# Shaping a nanobody against a Treponema Hpt domain

The target is an Hpt domain-containing protein from Treponema: MNDLNNQNVPKIQKAYEKCGCNYADALERFGSETLVEKIALKFLDDDSFSVLEEKMKGDDIYEKFRAAHGFKGVCANLGFSSLFELASELTEKFRAGQTEGTSEIFKELKNRKESLTGALREAAD

The starting binder is a 120-residue nanobody: QVQLVESGGGLVQAGGSLRLSCAASGSFDFPVAMGWYRQAPGKQREVVATSLYGKLIYYADSVKGRFTISRDNDKNTVDLQMNNLKPEDTADYYCRAFVLDYGDRLGSYWGQGTQVTVSS

This is the structural model for those sequences.
């Protein structure tokens, strides 16, 4: 990662970039770095991932679809592109009534989500 | 392909209340965020409140405690309850939505606006 003015980059932007997420997309959508920071930090209180994790333990494909679909929406809005791609993959598999391979996709999604939340917490300090 | 229609604006005395509503219609997967912006004459358009999917909510500092945003995901509507209105709340209010289509493309859409006038 090459950045000529790394010291002037907002801490929240560094968290996005460290985790393969799209800060420029979020900035364009929300119009200010202050607003992006405030909204991205609210993700730490979001329960949509926990809902998905709970539904992954059960057998109800429609509920898995709804949970993956909801988390996909959070990721889309916040520019969390590396999470979005996996959430979208889960959403489409569950929409089609398929579960093959979804445990592996979810495991990687969880790893990425944990890395992102760690980076966001560090940026907030 | 996505249309946003606002309603509920009007003239109200300071200290009064208004409720704005916005409905999204058209062909799409789902709105990932819906919210309200406002623009007073000669001023820049500013965010008032936004409701992200998953119940994440943002309010501008100037409206916290007075305005409440709410969203109905089944009807694809977003409402703004505005209480204790002040003359400085006078503006055109615009609904904005960020909407995913079935191809995972995220679009941004605006309503036509509804005027709110708060008299002293």
């Amino acid at each position: 990662m090459n950045d000529l003015n790394n010291q002037n980059v907002p801490k929240i932007q560094k968290a996005y970039e460290k985790c393969g997420c799209n800060y420029a997309d979020a900035l364009e959508r929300f119009g200010s770095e202050t607003l992006v920071e405030k909204i991205a930090l609210k993700f730490l209180d979001d329960d949509s991932f926990s809902v998905l994790e709970e539904k992954m333990k059960g057998d109800d494909i429609y509920e898995k679809f709804r949970a993956a679909h909801g988390f996909k929406g959070v990721c889309a809005n916040l520019g969390f592109s590396s999470l979005f791609e996996l959430a979208s993959e889960l959403t489409e598999k569950f929409r089609a009534g398929q579960t093959e391979g979804t445990s592996e996709i979810f495991k990687e999604l969880k790893n990425r989500k944990e890395s992102l939340t760690g980076a966001l917490r560090e940026a907030a300090d | 392909q996505v249309q946003l229609v606002e309603s509920g604006g009007g003239l109200v005395q300071a200290g009064g209340s208004l409720r704005l509503s916005c409905a999204a219609s058209g062909s799409f997967d789902f709105p990932v965020a819906m919210g309200w912006y406002r623009q007073a004459p000669g001023k820049q358009r500013e965010v008032v409140a936004t409701s992200l999917y998953g119940k994440l909510i943002y309010y501008a500092d100037s409206v916290k405690g007075r305005f409440t945003i709410s969203r109905d995901n089944d009807k694809n509507t977003v409402d703004l309850q505005m209480n204790n209105l002040k003359p400085e709340d006078t503006a055109d209010y615009y609904c904005r939505a960020f909407v995913l289509d079935y191809g995972d493309r995220l679009g941004s859409y605006w309503g036509q606006g509804t005027q709110v006038t708060v008299s002293s």

Residues are numbered sequentially along each chain, with no antibody numbering scheme. All structures and effects on binding described here are computed rather than measured.

The site is mostly helical. At the start, the binder's CDR1 lies against target H69, G73, N77 and R95. CDR2 covers target L35, K38, I39, K42, G70, N77 and the loop residue D46, while CDR3 reaches target R29, K72, A76, F84 and S88.

Each variant makes two changes to the parent sequence, the best design up to that point, and is compared with it. All changes are in the binder. Because they come in pairs, their individual effects can only be inferred.

## 1. L56W and D104L

Combining L56W in CDR2 with D104L in CDR3 is predicted to weaken binding greatly. Tryptophan keeps the leucine's contacts with target K42 and D46 and adds V74 and L78. Binder D104, however, makes a salt bridge to target K72 and a hydrogen bond to S88, and leucine can make neither. The extra packing probably cannot repay that polar loss. The parent sequence stays.

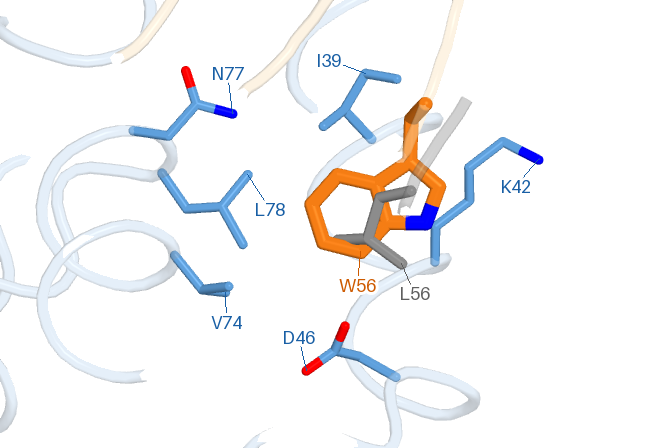
L56W beside target K42, D46, V74 and L78, with the old side chain gray, the new one orange and target residues blue. The close-ups each come from a single predicted structure, whose polar contacts are dashed; only those that persist from model to model count as bonds in the text.

## 2. L52K and L106W

The calculation strongly disfavors L52K in CDR2 with L106W in CDR3. Lysine keeps the contact with target N77 and adds target F30, while tryptophan presses on target R29 and A76, which leucine only grazes. Binder V32 loses target G73. A charge beside an aromatic ring and added bulk in CDR3 may both fit poorly, and neither change is kept.

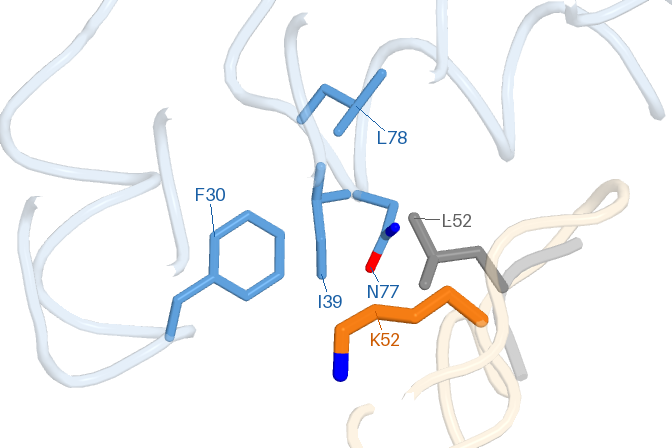
L52K with target F30, I39, N77 and L78.

## 3. D29H and L106P

D29H in CDR1 and L106P in CDR3 are predicted to be very damaging. The variant cannot be placed reliably on the target, so its contacts are unknown. In the parent sequence, which is retained, binder D29 hydrogen-bonds to target H69 and pairs with R95. Histidine lacks that negative charge, and proline may distort CDR3.

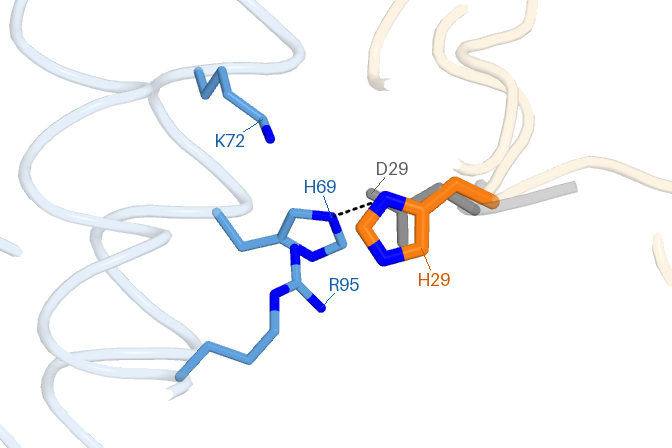
D29H with target H69, K72 and R95.

## 4. D29P and V32Y

With D29P and V32Y, both in CDR1, the nanobody is predicted to bind far more weakly. Neither new residue holds a consistent contact. The aspartate's bonds to target H69 and R95 disappear, as does the valine's packing on target G73 and N77. New framework contacts with target L35 and K38 suggest that the binder has shifted. Both changes are dropped.

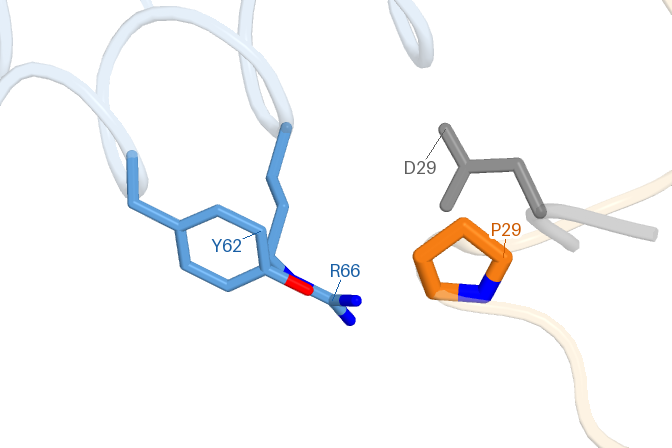
D29P near target Y62 and R66, with the earlier binder overlaid on the new pose.

## 5. F30T and Y53L

F30T in CDR1 with Y53L in CDR2 is predicted to destabilize the complex severely. Threonine still touches target H69 but loses the phenylalanine's contact with G73. Leucine rests on target G70, as tyrosine does. These small differences do not explain so large an effect, and the parent sequence stands.

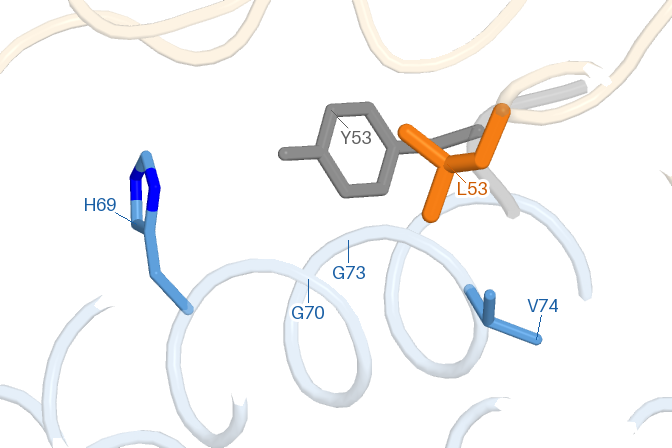
Y53L with target H69, G70, G73 and V74.

## 6. F30L and V32T

The CDR1 pair F30L and V32T is predicted to strengthen binding greatly. Leucine keeps target H69 and gives up G73. Threonine, similar to valine in shape but carrying a hydroxyl, still packs on target G73 and now hydrogen-bonds to N77 through both side chain and backbone. Satisfying that amide without adding bulk is a plausible source of the gain. Binder D29 also acquires a salt bridge to target K72, although it nears the like-charged E92. This variant becomes the parent sequence.

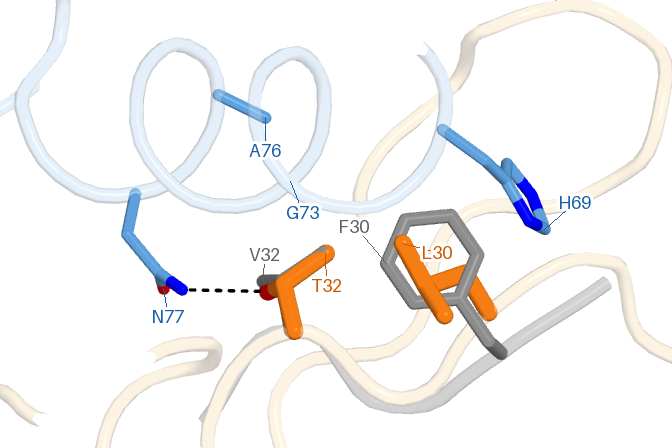
V32T and F30L with target H69, G73, A76 and N77.

## 7. D29L and Y102H

D29L in CDR1 with Y102H in CDR3 is predicted to weaken binding. Leucine escapes the negative charge of target E92, but forfeits the salt bridges to K72 and R95 and only brushes H69. Histidine loses the tyrosine's faint contact with target R95. Binder L30 and T32 each lose an interaction too, suggesting that the aspartate helps seat CDR1. The parent sequence is unchanged.

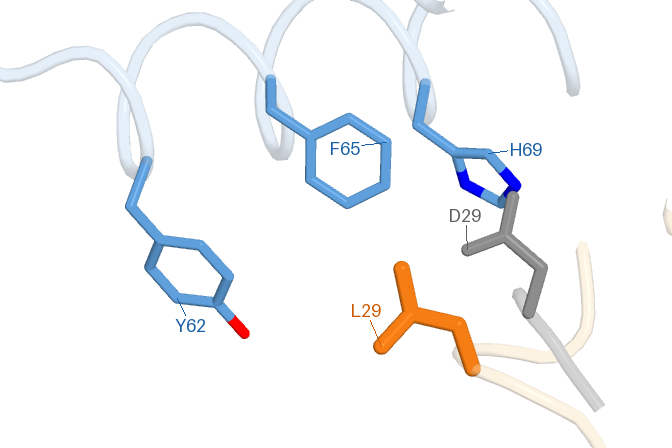
D29L near target Y62, F65 and H69, with the earlier binder overlaid on the new pose.

## 8. Y53F and K55G

Y53F and K55G in CDR2 are disfavored by the calculation. Phenylalanine preserves the tyrosine's packing on target G70. Glycine has no side chain to replace the lysine's packing and salt bridge with target D47, which seems the likelier cost. Neither change carries forward.

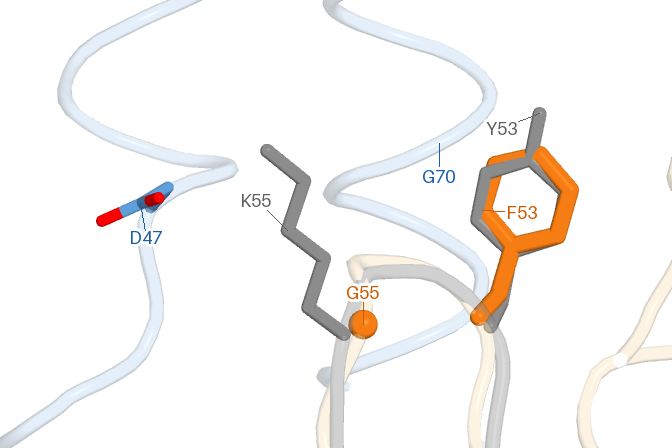
Y53F and K55G with target D47 and G70.

## 9. A33M and L56H

The variant carrying A33M in CDR1 and L56H in CDR2 is predicted to bind more weakly. Methionine reaches target F30, whereas alanine only skims target N77. Histidine keeps target K42 and D46 and adds a hydrogen bond to D46. But binder T32 loses its backbone bond to target N77, perhaps because its larger neighbor displaces it. The parent sequence remains.

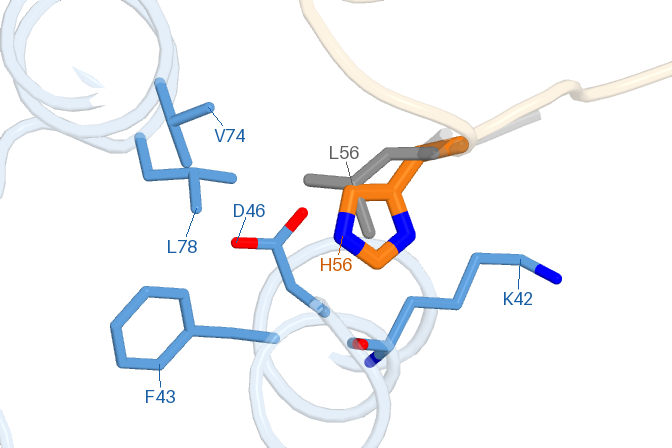
L56H with target K42, F43, D46, V74 and L78.

## 10. P31V and Y53S

P31V in CDR1 with Y53S in CDR2 is predicted to be advantageous. Binder position 31 has no lasting target contact with either residue, so any effect there is probably indirect. Serine trades the tyrosine's packing on target G70 for a hydrogen bond to D46. A short hydroxyl side chain appears to suit this acidic loop. Both changes enter the parent sequence.

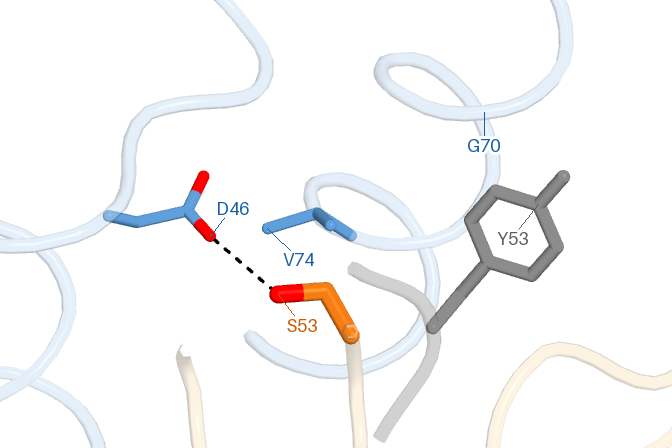
Y53S with target D46, G70 and V74.

## 11. T32H and L106W

Introducing T32H in CDR1 and L106W in CDR3 is predicted to destabilize the complex substantially. Histidine stays on target G73 but loses both hydrogen bonds to N77, so polarity alone seems insufficient without threonine's compact shape. Tryptophan keeps target A76 and exchanges R29 for N77, possibly crowding the same spot. The pair is discarded.

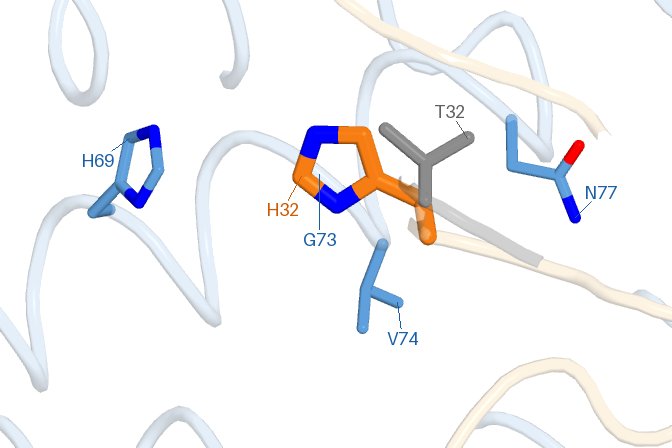
T32H with target H69, G73, V74 and N77.

## 12. Y58R and D104A

Y58R in CDR2 with D104A in CDR3 is predicted to be highly damaging. Arginine retains target L35 and I39 but loses K38, and its positive charge is a doubtful match for that lysine-bearing surface. Alanine keeps target F84 without the aspartate's bonds to K72 and S88. As in variant 1, a nonpolar residue seems unable to replace this carboxylate. The parent sequence is kept.

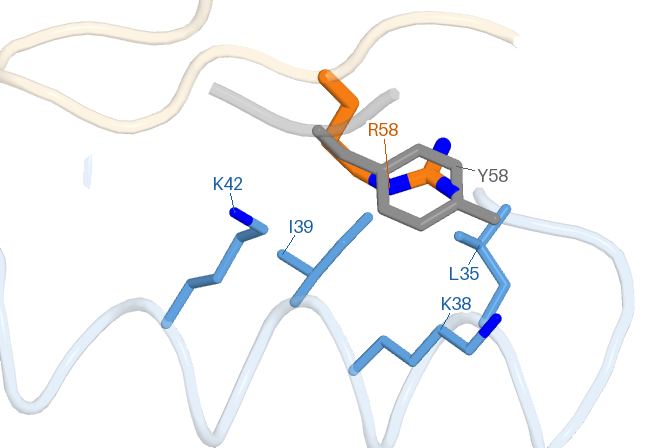
Y58R with target L35, K38, I39 and K42.

## 13. L30T and Y102S

The calculation disfavors L30T in CDR1 with Y102S in CDR3. Threonine touches target H69 as leucine does, and serine loses only a marginal contact with target R95. The contacts offer little explanation, though variant 5 also has threonine at binder position 30, where a larger nonpolar side chain may cover the histidine better. Neither change is adopted.

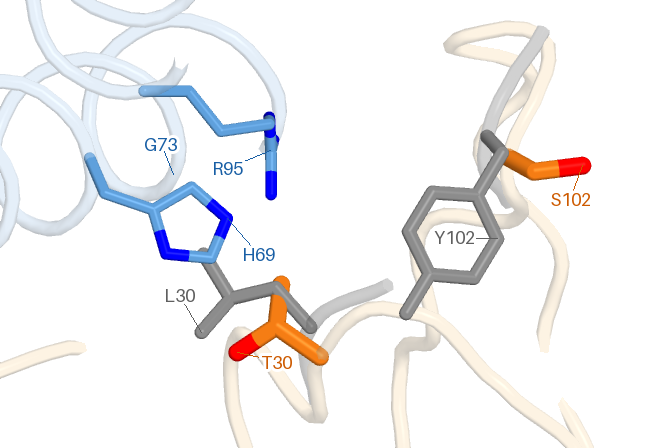
L30T and Y102S with target H69, G73 and R95.

## 14. L56K and L100G

L56K in CDR2 and L100G in CDR3 are predicted to weaken binding sharply. No dependable model of the complex emerges. In the parent sequence, which stays, binder L56 packs on target K42, F43 and D46, and binder L100 on target K72 and F84. Lysine may be repelled by K42, while glycine removes a hydrophobic side chain and could loosen CDR3.

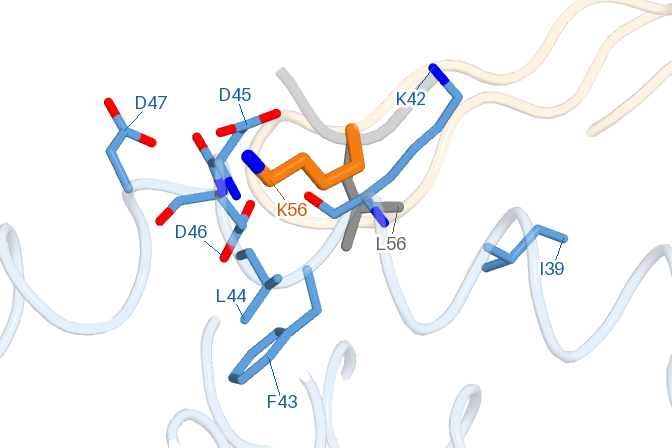
L56K near target K42, F43 and D46, with the variant overlaid on the earlier design's pose.

## 15. L52F and S53F

Two phenylalanines in CDR2, L52F and S53F, are predicted to destabilize the complex. The first keeps target I39 and N77 but swaps L78 for F30. The second returns to target G70 and gives up the serine's hydrogen bond to D46. That reverses the trade of variant 10, consistent with the bond being worth more than the packing. Both changes are set aside.

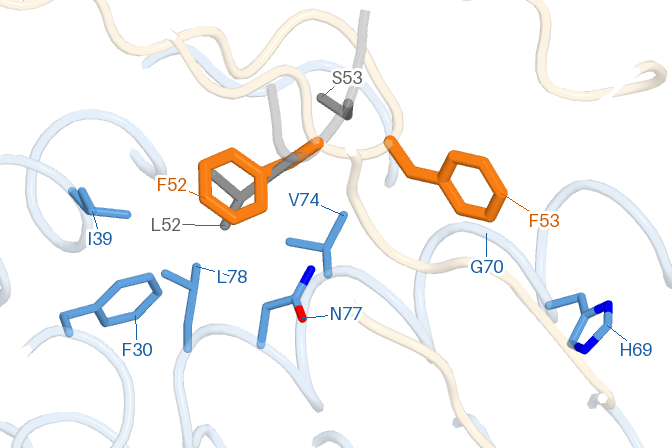
L52F and S53F with target F30, I39, G70, N77 and L78.

## 16. Y58W and L100F

With Y58W in CDR2 and L100F in CDR3, the nanobody is predicted to bind much more weakly. Tryptophan keeps target L35 and I39 and gains F30 but, like arginine earlier, loses K38. Phenylalanine adds target A76 to the leucine's K72 and F84. The contacts do not account for the size of the loss, although the larger rings may fit less comfortably. The parent sequence holds.

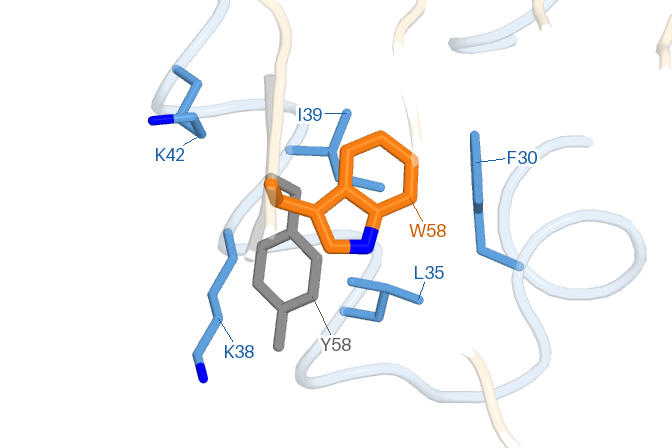
Y58W with target F30, L35, K38, I39 and K42.

## 17. K55T and F98L

K55T in CDR2 with F98L in CDR3 is predicted to stabilize the complex. In this parent sequence, the lysine merely packs on target D47. Threonine keeps that contact and hydrogen-bonds to target D46 and to both the side chain and backbone of D47, probably gripping the loop better than a long, flexible lysine. Leucine replaces phenylalanine against target R29. Binder L52 leaves target L78 but gains target F30 and a backbone bond to N77. This is the new parent sequence.

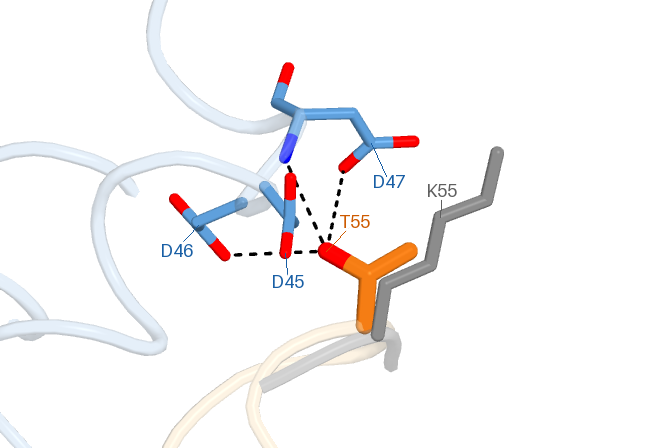
K55T with target D45, D46 and D47.

## 18. D29N and L56Y

D29N in CDR1 with L56Y in CDR2 is strongly disfavored by the calculation. Asparagine resembles aspartate without the charge, and it loses both the salt bridge to target R95 and the hydrogen bond to H69. Tyrosine keeps the leucine's contacts, adds target V74 and L78, and bonds to the backbone of target I39 and F43. Its bulk may displace its neighbors, since binder L52 loses target F30 and I39 and binder T55 loses its bond to D46. Neither change is retained.

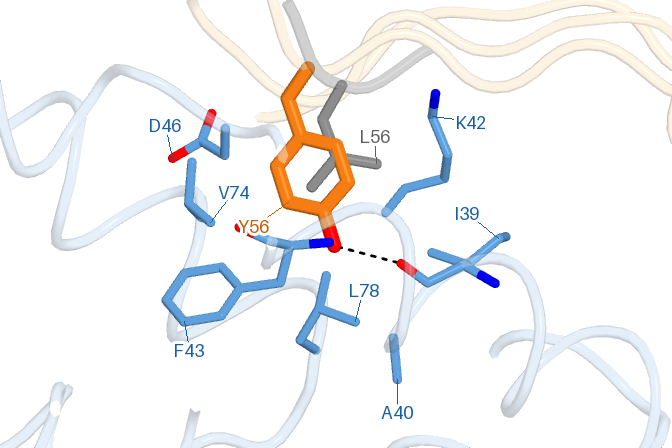
L56Y with target I39, K42, F43, D46, V74 and L78.

## The resulting design

Variant 17 is the best overall, carrying F30L, P31V, V32T, Y53S, K55T and F98L. It is predicted to bind far more tightly than the starting nanobody, and its interface is modelled with confidence.

Its sequence is: QVQLVESGGGLVQAGGSLRLSCAASGSFDLVTAMGWYRQAPGKQREVVATSLSGTLIYYADSVKGRFTISRDNDKNTVDLQMNNLKPEDTADYYCRALVLDYGDRLGSYWGQGTQVTVSS

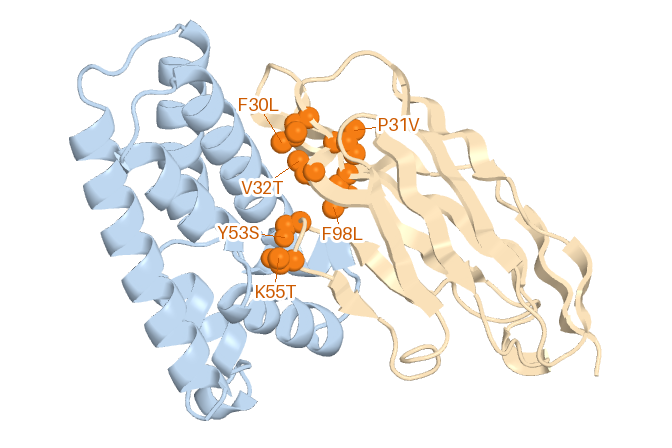
The final complex, with the target pale blue, the binder pale orange and side chains that differ from the start as orange spheres.

## What this target wants from a binder

The predictions favor two acidic anchors on the binder: D29 against target H69 and R95, and D104 against target K72 and S88. Every variant removing either charge fares worse, though always alongside a second change.

They also favor small hydroxyl side chains facing polar groups. Binder T32 bonds to target N77, and binder S53 and T55 engage the acidic loop at target D46 and D47.

For packing, moderate size is generally preferred. Binder leucines sit at 30 against target H69, at 52 against F30 and I39, at 56 against K42 and F43, at 98 and 106 against R29, and at 100 against K72 and F84. Binder Y58 spans target L35, K38 and I39, and neither replacement tried preserves all three contacts.

The calculations argue against larger rings at binder positions 32, 52, 56, 58, 100 and 106, positive charges at 52, 56 and 58, and glycine or proline in place of a contacting side chain. Added bulk often touches more of this target, but the predictions favor compact side chains that leave the surrounding hydrogen bonds intact.